The target is a thioredoxin family protein from Methyloversatilis discipulorum, or possibly one domain of it. The site on it takes in a strand from Arg70 to Pro74, a loop carrying Ile75, Ala76 and Phe78, a helical stretch from Asp80 to Glu91, and a segment from Gly92 to Asp97 with a short strand in the middle. The binder was a nanobody, numbered here sequentially along its chain. All structures and binding effects described below came from computation rather than measurement.

Target sequence: MSLTVLCLCAEWCGTCRDFQTSFDEVSARRAADNCRWVDIEVHDELLARLDIEIESLPTLIILDDDGEVRFAGPIAPFLDVAMRLCRTADEGVLLADPDDVLVSRAPALVSALTDG

Starting nanobody: QVQLQESGGGLVQAGESLRLSCAASGGTISDYSMGWFRQAPGKEREFVASILVSGIILYAMDFVKGRFTISRDNSKNTLYLQMNSLKPEDTAVYYCAAAVDGFVFHRPEDYDYWGQGTQVTVSS

Computed backbone of the complex, before any changes:
């Protein structure tokens, strides 16, 4: 299974700047996955089109290769947290809440980022 | 230490609904990751749903299928599991669990505190 892992962040966010090294390490350890740092200011028009409001940073989104959302939401900004979420997604036993707004919008976001 | 007590189980017919409650004392449920598990006779305890400290909700793949909803009421210090469209295969003892770690999910061994369980029996 190959995951898509998005970390939504902003340069003005101190927590995001501190977490970037951790996310780079996630990407290195998970080279077979599609790990992507998504700057919410660079992609503000896309997020607005999809009616996605990010209220807390960093926010992590994980989809499997079938397009199922395994996790979407704010995280504590630590390497071990992100790695644990990825390992749990590999197990394929959990689904994120389909009634959550970010969860419902996540597949469209990933598709737009992949196609663009 | 937090103590957990489930209630609301019983005998129902297939297709009916049931709401389980898990009352917590000695601790505040919003400080914990909370989960529901179930165990049928002769089977391992299996994950049903969880709500993390942050409010993020996760469900077991497939068997929940929009039928179960986890929620919490912090003012009543109580966790809930709403179970709709019940099937005979949902027959099990349902357990409430709490974890000090704010990011635990489906593994029973990651949860620190457990209730005694409440029996749910679904007849066809």
């Amino acid at each position: 299974m190959s995951l898509t892992v998005l970390c939504l962040c902003a340069e003005w966010c101190g927590t995001c700047r501190d977490f970037q090294t951790s996310f780079d390490e996630v990407s290195a350890r998970r080279a077979a996955d599609n790990c992507r740092w998504v700057d919410i200011e660079v992609h503000d028009e896309l997020l607005a089109r999809l009616d996605i409001e990010i209220e807390s940073l960093p926010t992590l989104i994980i989809l499997d290769d079938d397009g199922e959302v395994r996790f979407a939401g704010p995280i504590a900004p630590f390497l071990d947290v992100a790695m644990r979420l990825c390992r749990t997604a590999d197990e394929g036993v959990l689904l994120a809440d389909p009634d959550d707004v970010l969860v419902s919008r996540a597949p469209a976001l990933v598709s737009a980022l992949t196609d663009g | 230490q937090v103590q957990l007590q489930e209630s609301g189980g019983g005998l129902v017919q297939a297709g009916e609904s049931l709401r389980l409650s898990c009352a917590a004392s000695g601790g505040t449920i919003s400080d914990y990751s909370m989960g529901w598990f179930r165990q049928a006779p002769g089977k391992e305890r299996e994950f049903v749903a969880s709500i993390l400290v942050s409010g993020i909700i996760l469900y077991a793949m497939d068997f929940v299928k929009g039928r179960f909803t986890i929620s919490r009421d912090n003012s009543k210090n109580t966790l809930y599991l709403q179970m709709n469209s019940l099937k005979p295969e949902d027959t099990a003892v349902y357990y409430c669990a709490a974890a000090v770690d704010g990011f635990v999910f489906h593994r029973p061994e990651d949860y620190d505190y457990w209730g005694q369980g409440t029996q749910v029996t679904v007849s066809s």

In the starting model, the nanobody's Ile57, Tyr59 and Met61 made backbone hydrogen bonds with the target's Asp97, Leu95 and Val93 respectively, much as neighbouring strands do in a sheet. Framework Phe47 rested on the target's Leu94, while CDR3 lay across the helix.

The first round changed Tyr59 to Leu in CDR2. Besides its backbone bond to the target's Leu95, the tyrosine had lain against Asp97. The mutation was predicted to destabilize the complex, and the starting design was kept. The variant could not be placed reliably on the target. Leucine can make the same backbone bond, so the loss probably lay in the side chain, with the flat ring perhaps supporting the paired strands better.

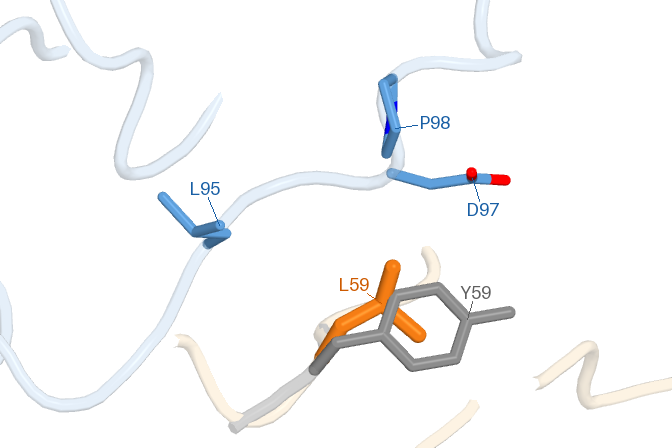
Tyr59 to Leu near the target's Leu95, Asp97 and Pro98, with the old side chain in gray, the new one in orange and target residues in blue. Dashes in these pictures mark polar contacts in a single prediction; the text goes by what most predictions agree on, which may be fewer bonds.

Round two combined Ile56 to Asn, Ile57 to Tyr and Asp101 to Asn. Ile56 had covered the target's Phe71 and Gly73, Ile57 had touched Asp97 as well as bonding to its backbone, and Asp101 had formed a salt bridge with Arg84. Computed binding went down sharply, and the set was dropped. No dependable arrangement of the complex emerged. A polar amide over a nonpolar patch, a bulky ring at the strand pairing and a lost charge could each have contributed.

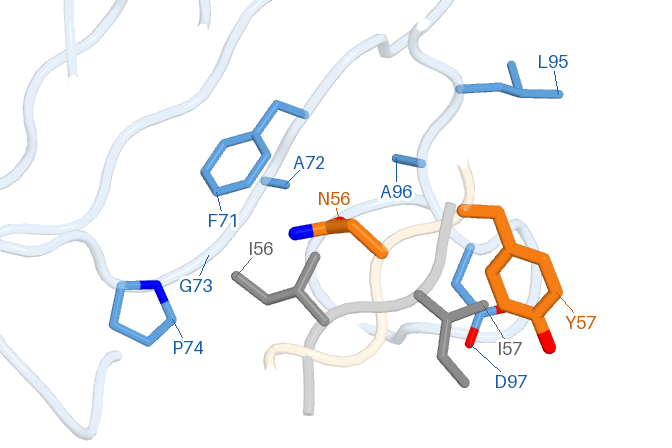
Ile56 to Asn and Ile57 to Tyr, with the target's Phe71 to Pro74 and Leu95 to Asp97.

Next came Leu52 to Glu, Leu58 to Ser and Phe103 to Met. Leu52 had grazed the target's Phe71, and Leu58 had brushed Arg70 and Leu94 through Ala96. Phe103, in CDR3, had sat against the target's Phe71, Ile75 and Val81, with a backbone hydrogen bond to Arg84. Together these mutations were expected to hurt badly, so the starting design stayed. The model gave no trustworthy binding position. Making both leucines polar may have weakened a greasy surface or the nanobody's own packing, although the methionine's part could not be separated out.

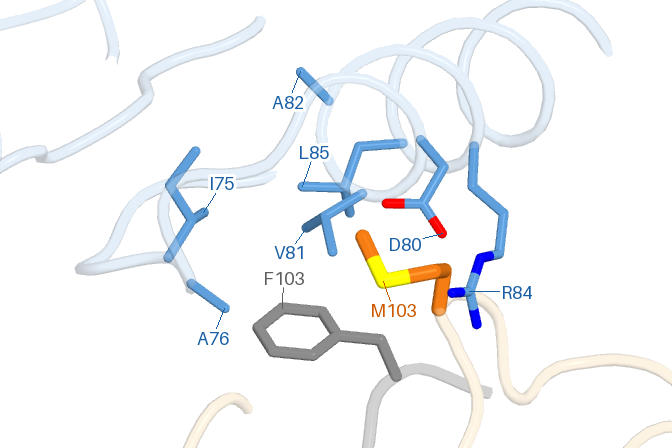
Phe103 to Met, laid onto the earlier design's pose, among target residues including Ile75, Val81, Arg84 and Leu85.

In round four the mutation was Ser54 to Thr, at a CDR2 position with no consistent contact with the target. It was predicted to boost binding, and this became the best design so far. The threonine just reached the target's Pro74. Its added methyl group may have offered a little nonpolar surface to the proline ring or steadied the loop, since so light a contact hardly explained the gain alone.

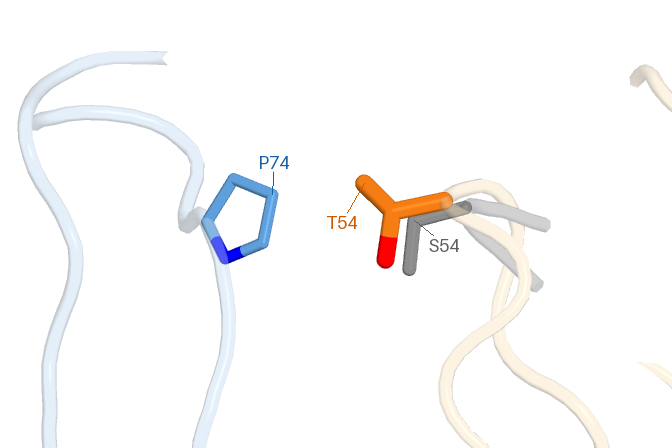
Ser54 to Thr beside the target's Pro74.

Round five tried Ile56 to Met, where the isoleucine now lay over the target's Phe71, Gly73 and Pro74. Computed binding was essentially unchanged, and isoleucine was retained. Methionine kept the contact with Phe71 but exchanged the others for Ala72 and Ala96, which the nanobody's Leu58 also met. The flexible chain seemed to trade one nonpolar patch for another of similar value.

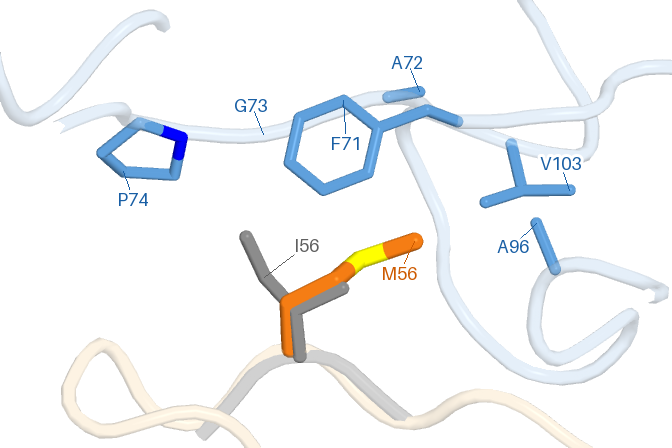
Ile56 to Met, with the target's Phe71 to Pro74, Ala96 and Val103.

Round six brought Ile56 to Val, Gly102 to Leu and Phe103 to Leu. Ile56 had been on the same Phe71, Gly73 and Pro74 patch of the target, Gly102 had made no lasting contact, and Phe103 had touched Ile75, Ala76 and Val81 while its backbone bonded to Arg84. The combination was predicted to stabilize the complex, and all three mutations were carried forward.

Val56 preserved the isoleucine's contacts, Leu102 reached the target's Ala76 and Phe78, and Leu103 settled against Asp80, Val81 and Arg84 with the backbone bond intact. The nanobody's Thr54 also closed in on the target's Pro74 and Ile75. There were apparent costs: Asp101 lost its salt bridge, Phe105 left the target's Thr88 and Leu94, and the nanobody's Arg107 came near the like-charged Arg84. Fresh hydrophobic burial around Phe78 was a plausible source of the gain, but no single mutation could be credited.

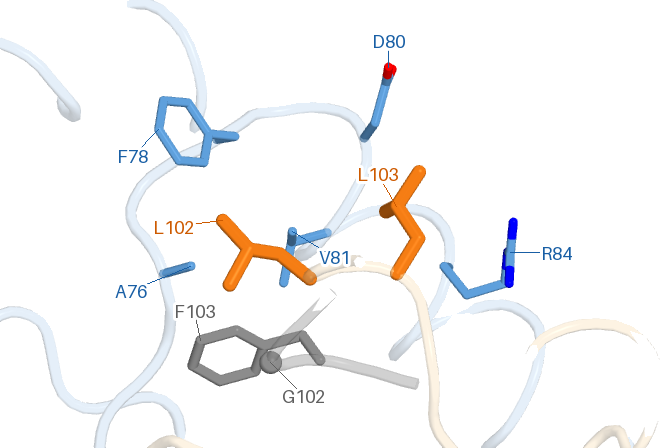
Gly102 to Leu and Phe103 to Leu, with the old binder laid onto the new pose, near the target's Ala76, Phe78, Asp80, Val81 and Arg84.

The seventh round changed Leu103 to Ile, at the residue touching the target's Asp80, Val81 and Arg84. The swap was predicted to be harmless but no improvement, so leucine stayed. Isoleucine reproduced those contacts and the backbone bond, suggesting that this spot was indifferent to where an aliphatic chain of that size branched.

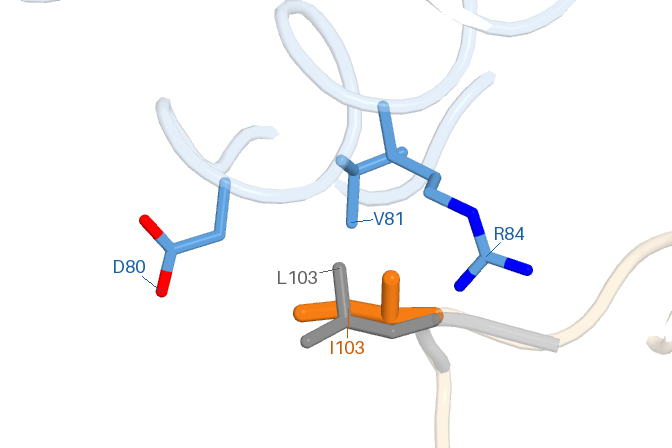
Leu103 to Ile against the target's Asp80, Val81 and Arg84.

Round eight took Leu58 to Phe. The leucine had made only glancing contact with the target's Arg70, Phe71 and Leu94 through Ala96. This mutation was predicted to diminish binding greatly and was discarded. The ring did press against Phe71 and Leu94, but the nanobody's Thr54 lost its contacts with the target's Pro74 and Ile75, including a hydrogen bond to the Pro74 backbone. The larger side chain probably acted as a wedge, improving local contact while displacing the rest of CDR2.

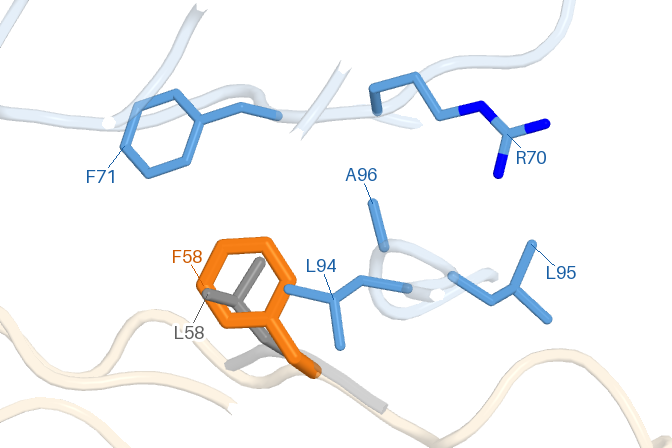
Leu58 to Phe among the target's Arg70, Phe71, Leu94, Leu95 and Ala96.

Thr54 to Ser, Ile57 to Pro and Leu102 to Asp made up round nine. Thr54 had held the target's Pro74 and Ile75, Ile57 had paired with Asp97, and Leu102 had covered Ala76 and Phe78. The set was predicted to be very harmful and was not kept. Its position on the target was left uncertain. Serine undid an earlier gain, proline lacks the amide hydrogen used in strand pairing, and aspartate put charge beside a nonpolar patch, so the blame could have been shared.

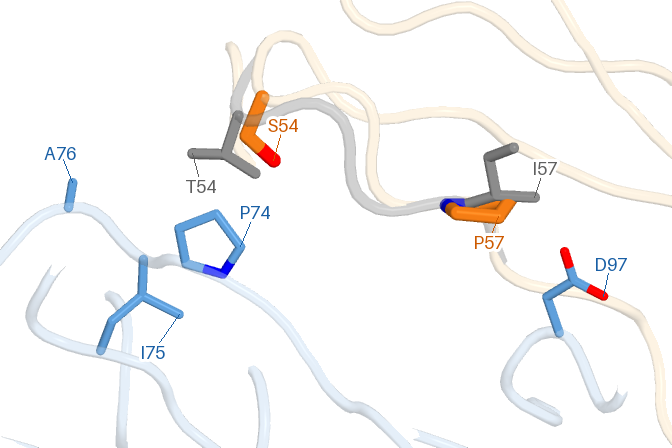
Thr54 to Ser and Ile57 to Pro, with the target's Pro74, Ile75, Ala76 and Asp97.

Round ten changed Phe105 to Tyr, where the ring had leaned on Arg84 and Leu85 of the target helix. This was expected neither to help nor to hurt, and phenylalanine remained. Tyrosine touched the same residues, and its hydroxyl apparently found no useful partner.

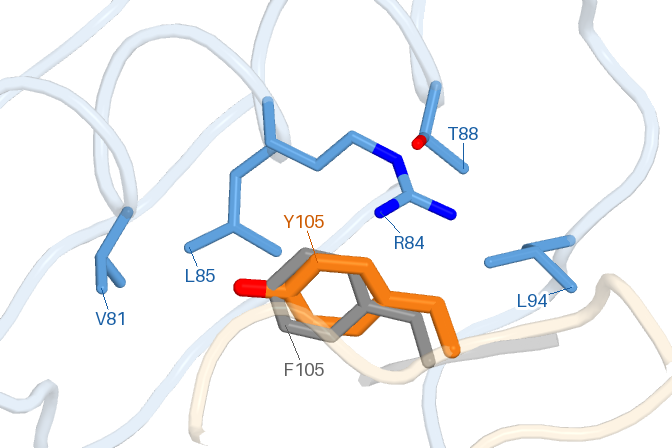
Phe105 to Tyr near the target's Val81, Arg84, Leu85, Thr88 and Leu94.

Round eleven changed Phe105 to Ile, again replacing the ring that lay on the target's Arg84 and Leu85. Computed binding went up, making this the best design so far. Isoleucine kept both contacts and added the target's Thr88. A compact, branched side chain probably nestled between the helical turns more closely than either aromatic ring had.

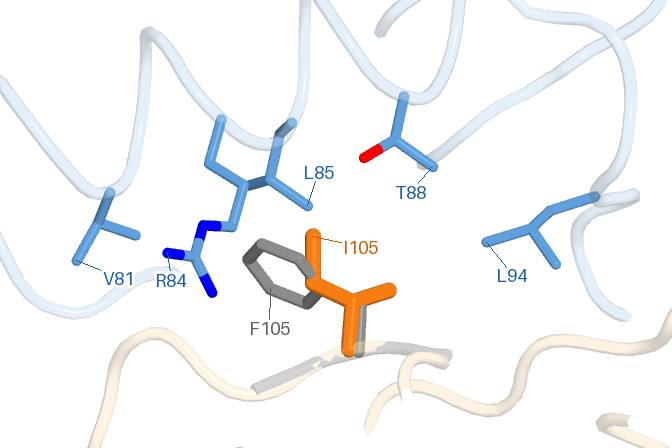
Phe105 to Ile, with the target's Val81, Arg84, Leu85, Thr88 and Leu94.

In round twelve, Ile57 to Leu altered the residue that touched the target's Asp97 and bonded to its backbone. The mutation was expected to hurt, and isoleucine was kept. Leucine still touched Asp97, but the backbone hydrogen bond was gone. Side chains branched at the beta carbon favor an extended backbone, so moving the branch outward may have loosened the pairing.

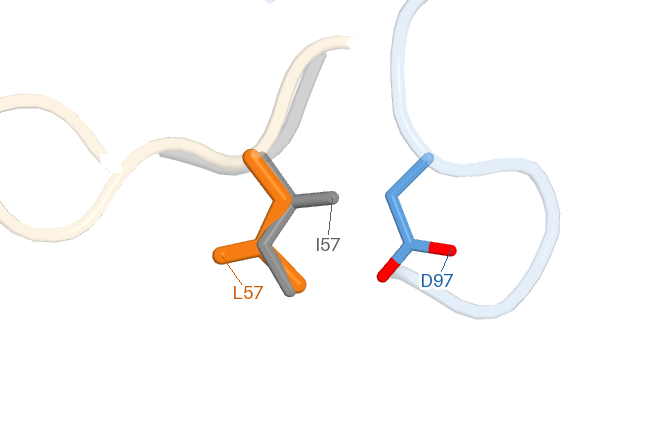
Ile57 to Leu next to the target's Asp97.

Round thirteen combined Val56 to Leu, Leu102 to Lys and Val104 to Leu. Val56 had rested on the target's Phe71 and Gly73, Leu102 had rested on Ala76 and Phe78, and Val104 had had no regular partner. These mutations were predicted to destabilize the complex severely and were set aside. The variant had no well-defined placement. A charged lysine on the nonpolar patch was one suspect, though either new leucine might also have fitted poorly.

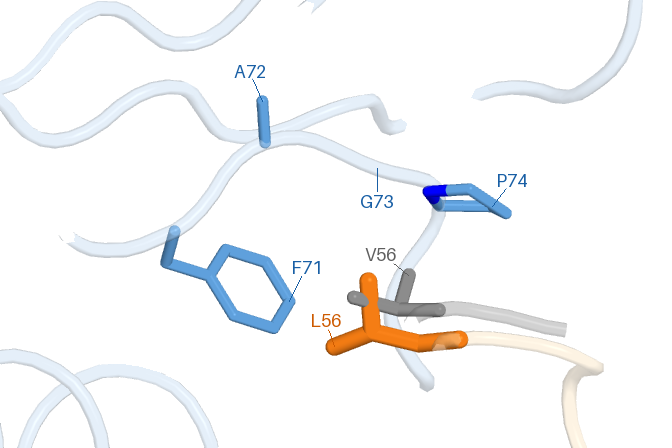
Val56 to Leu by the target's Phe71, Ala72, Gly73 and Pro74.

The fourteenth round tried Ile57 to Val, at the position paired with the target's Asp97. Computed binding held about level, so isoleucine stayed. Valine preserved both the contact and the backbone bond. Set beside the leucine result, this supported the idea that beta branching mattered more here than size.

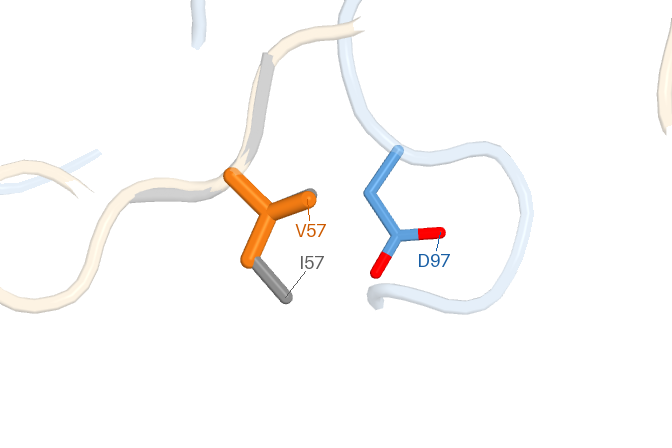
Ile57 to Val next to the target's Asp97.

Round fifteen changed Arg107 to Leu, replacing a positive charge that had sat close to the target's Arg84. The mutation was predicted to make little difference and was not adopted. Leucine made no persistent contact with the target. Any repulsion it relieved was probably weak, perhaps screened by water.

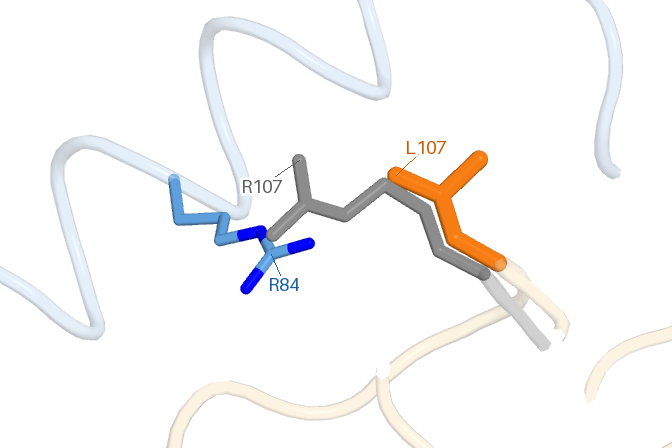
Arg107 to Leu near the target's Arg84.

Round sixteen took Arg107 to Gln, a polar but neutral replacement for the same neighbour of the target's Arg84. It too was predicted to be harmless without being helpful, and arginine remained. Glutamine only skimmed Arg84, again suggesting that the nearby like charges had cost little.

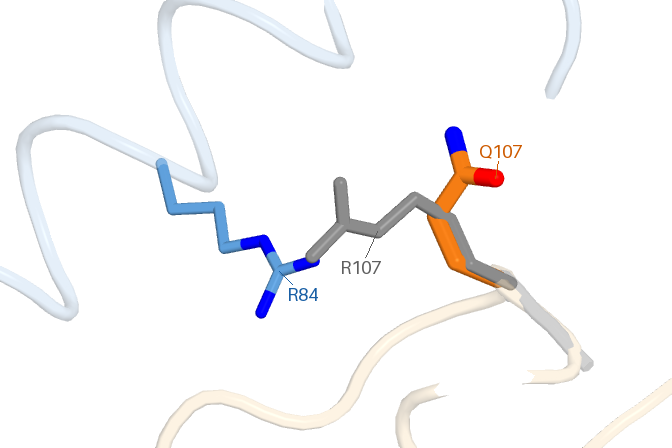
Arg107 to Gln near the target's Arg84.

The best design overall was the one from round eleven, carrying Ser54 to Thr, Ile56 to Val, Gly102 to Leu, Phe103 to Leu and Phe105 to Ile. It was predicted to bind far better than the starting nanobody, with a confidently modelled interface. In that model the nanobody's Asp110 formed a salt bridge with the target's Arg84, and its His106 joined Phe47 against the target's Leu94.

Final nanobody: QVQLQESGGGLVQAGESLRLSCAASGGTISDYSMGWFRQAPGKEREFVASILVTGVILYAMDFVKGRFTISRDNSKNTLYLQMNSLKPEDTAVYYCAAAVDLLVIHRPEDYDYWGQGTQVTVSS

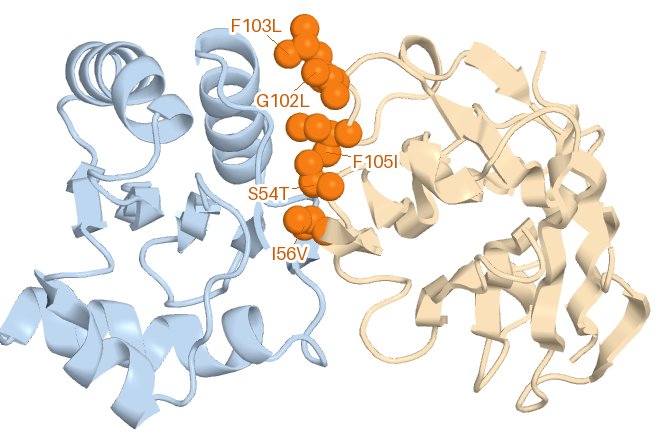
The whole final complex, with the target in pale blue, the binder in pale orange and the side chains that differ from the start as orange spheres.

For this target, the predictions favored a binder that paired its backbone with the target's Val93 to Asp97 through positions 57, 59 and 61, with a beta-branched residue at 57 and tyrosine rather than leucine at 59. They favored threonine at 54 against the target's Pro74, and modest nonpolar side chains at 56 and 58 beside Phe71. In CDR3 they favored aliphatic residues: leucine at 102 over the target's Ala76 and Phe78, leucine or isoleucine at 103 by Val81, and isoleucine at 105 against Arg84, Leu85 and Thr88. Position 107 was tolerant. The clearest things to avoid were phenylalanine at 58 and leucine at 57 or 59. Proline at 57, and polar or charged residues at 52, 56, 58 or 102, also looked unfavorable, although that evidence came only from combined mutations.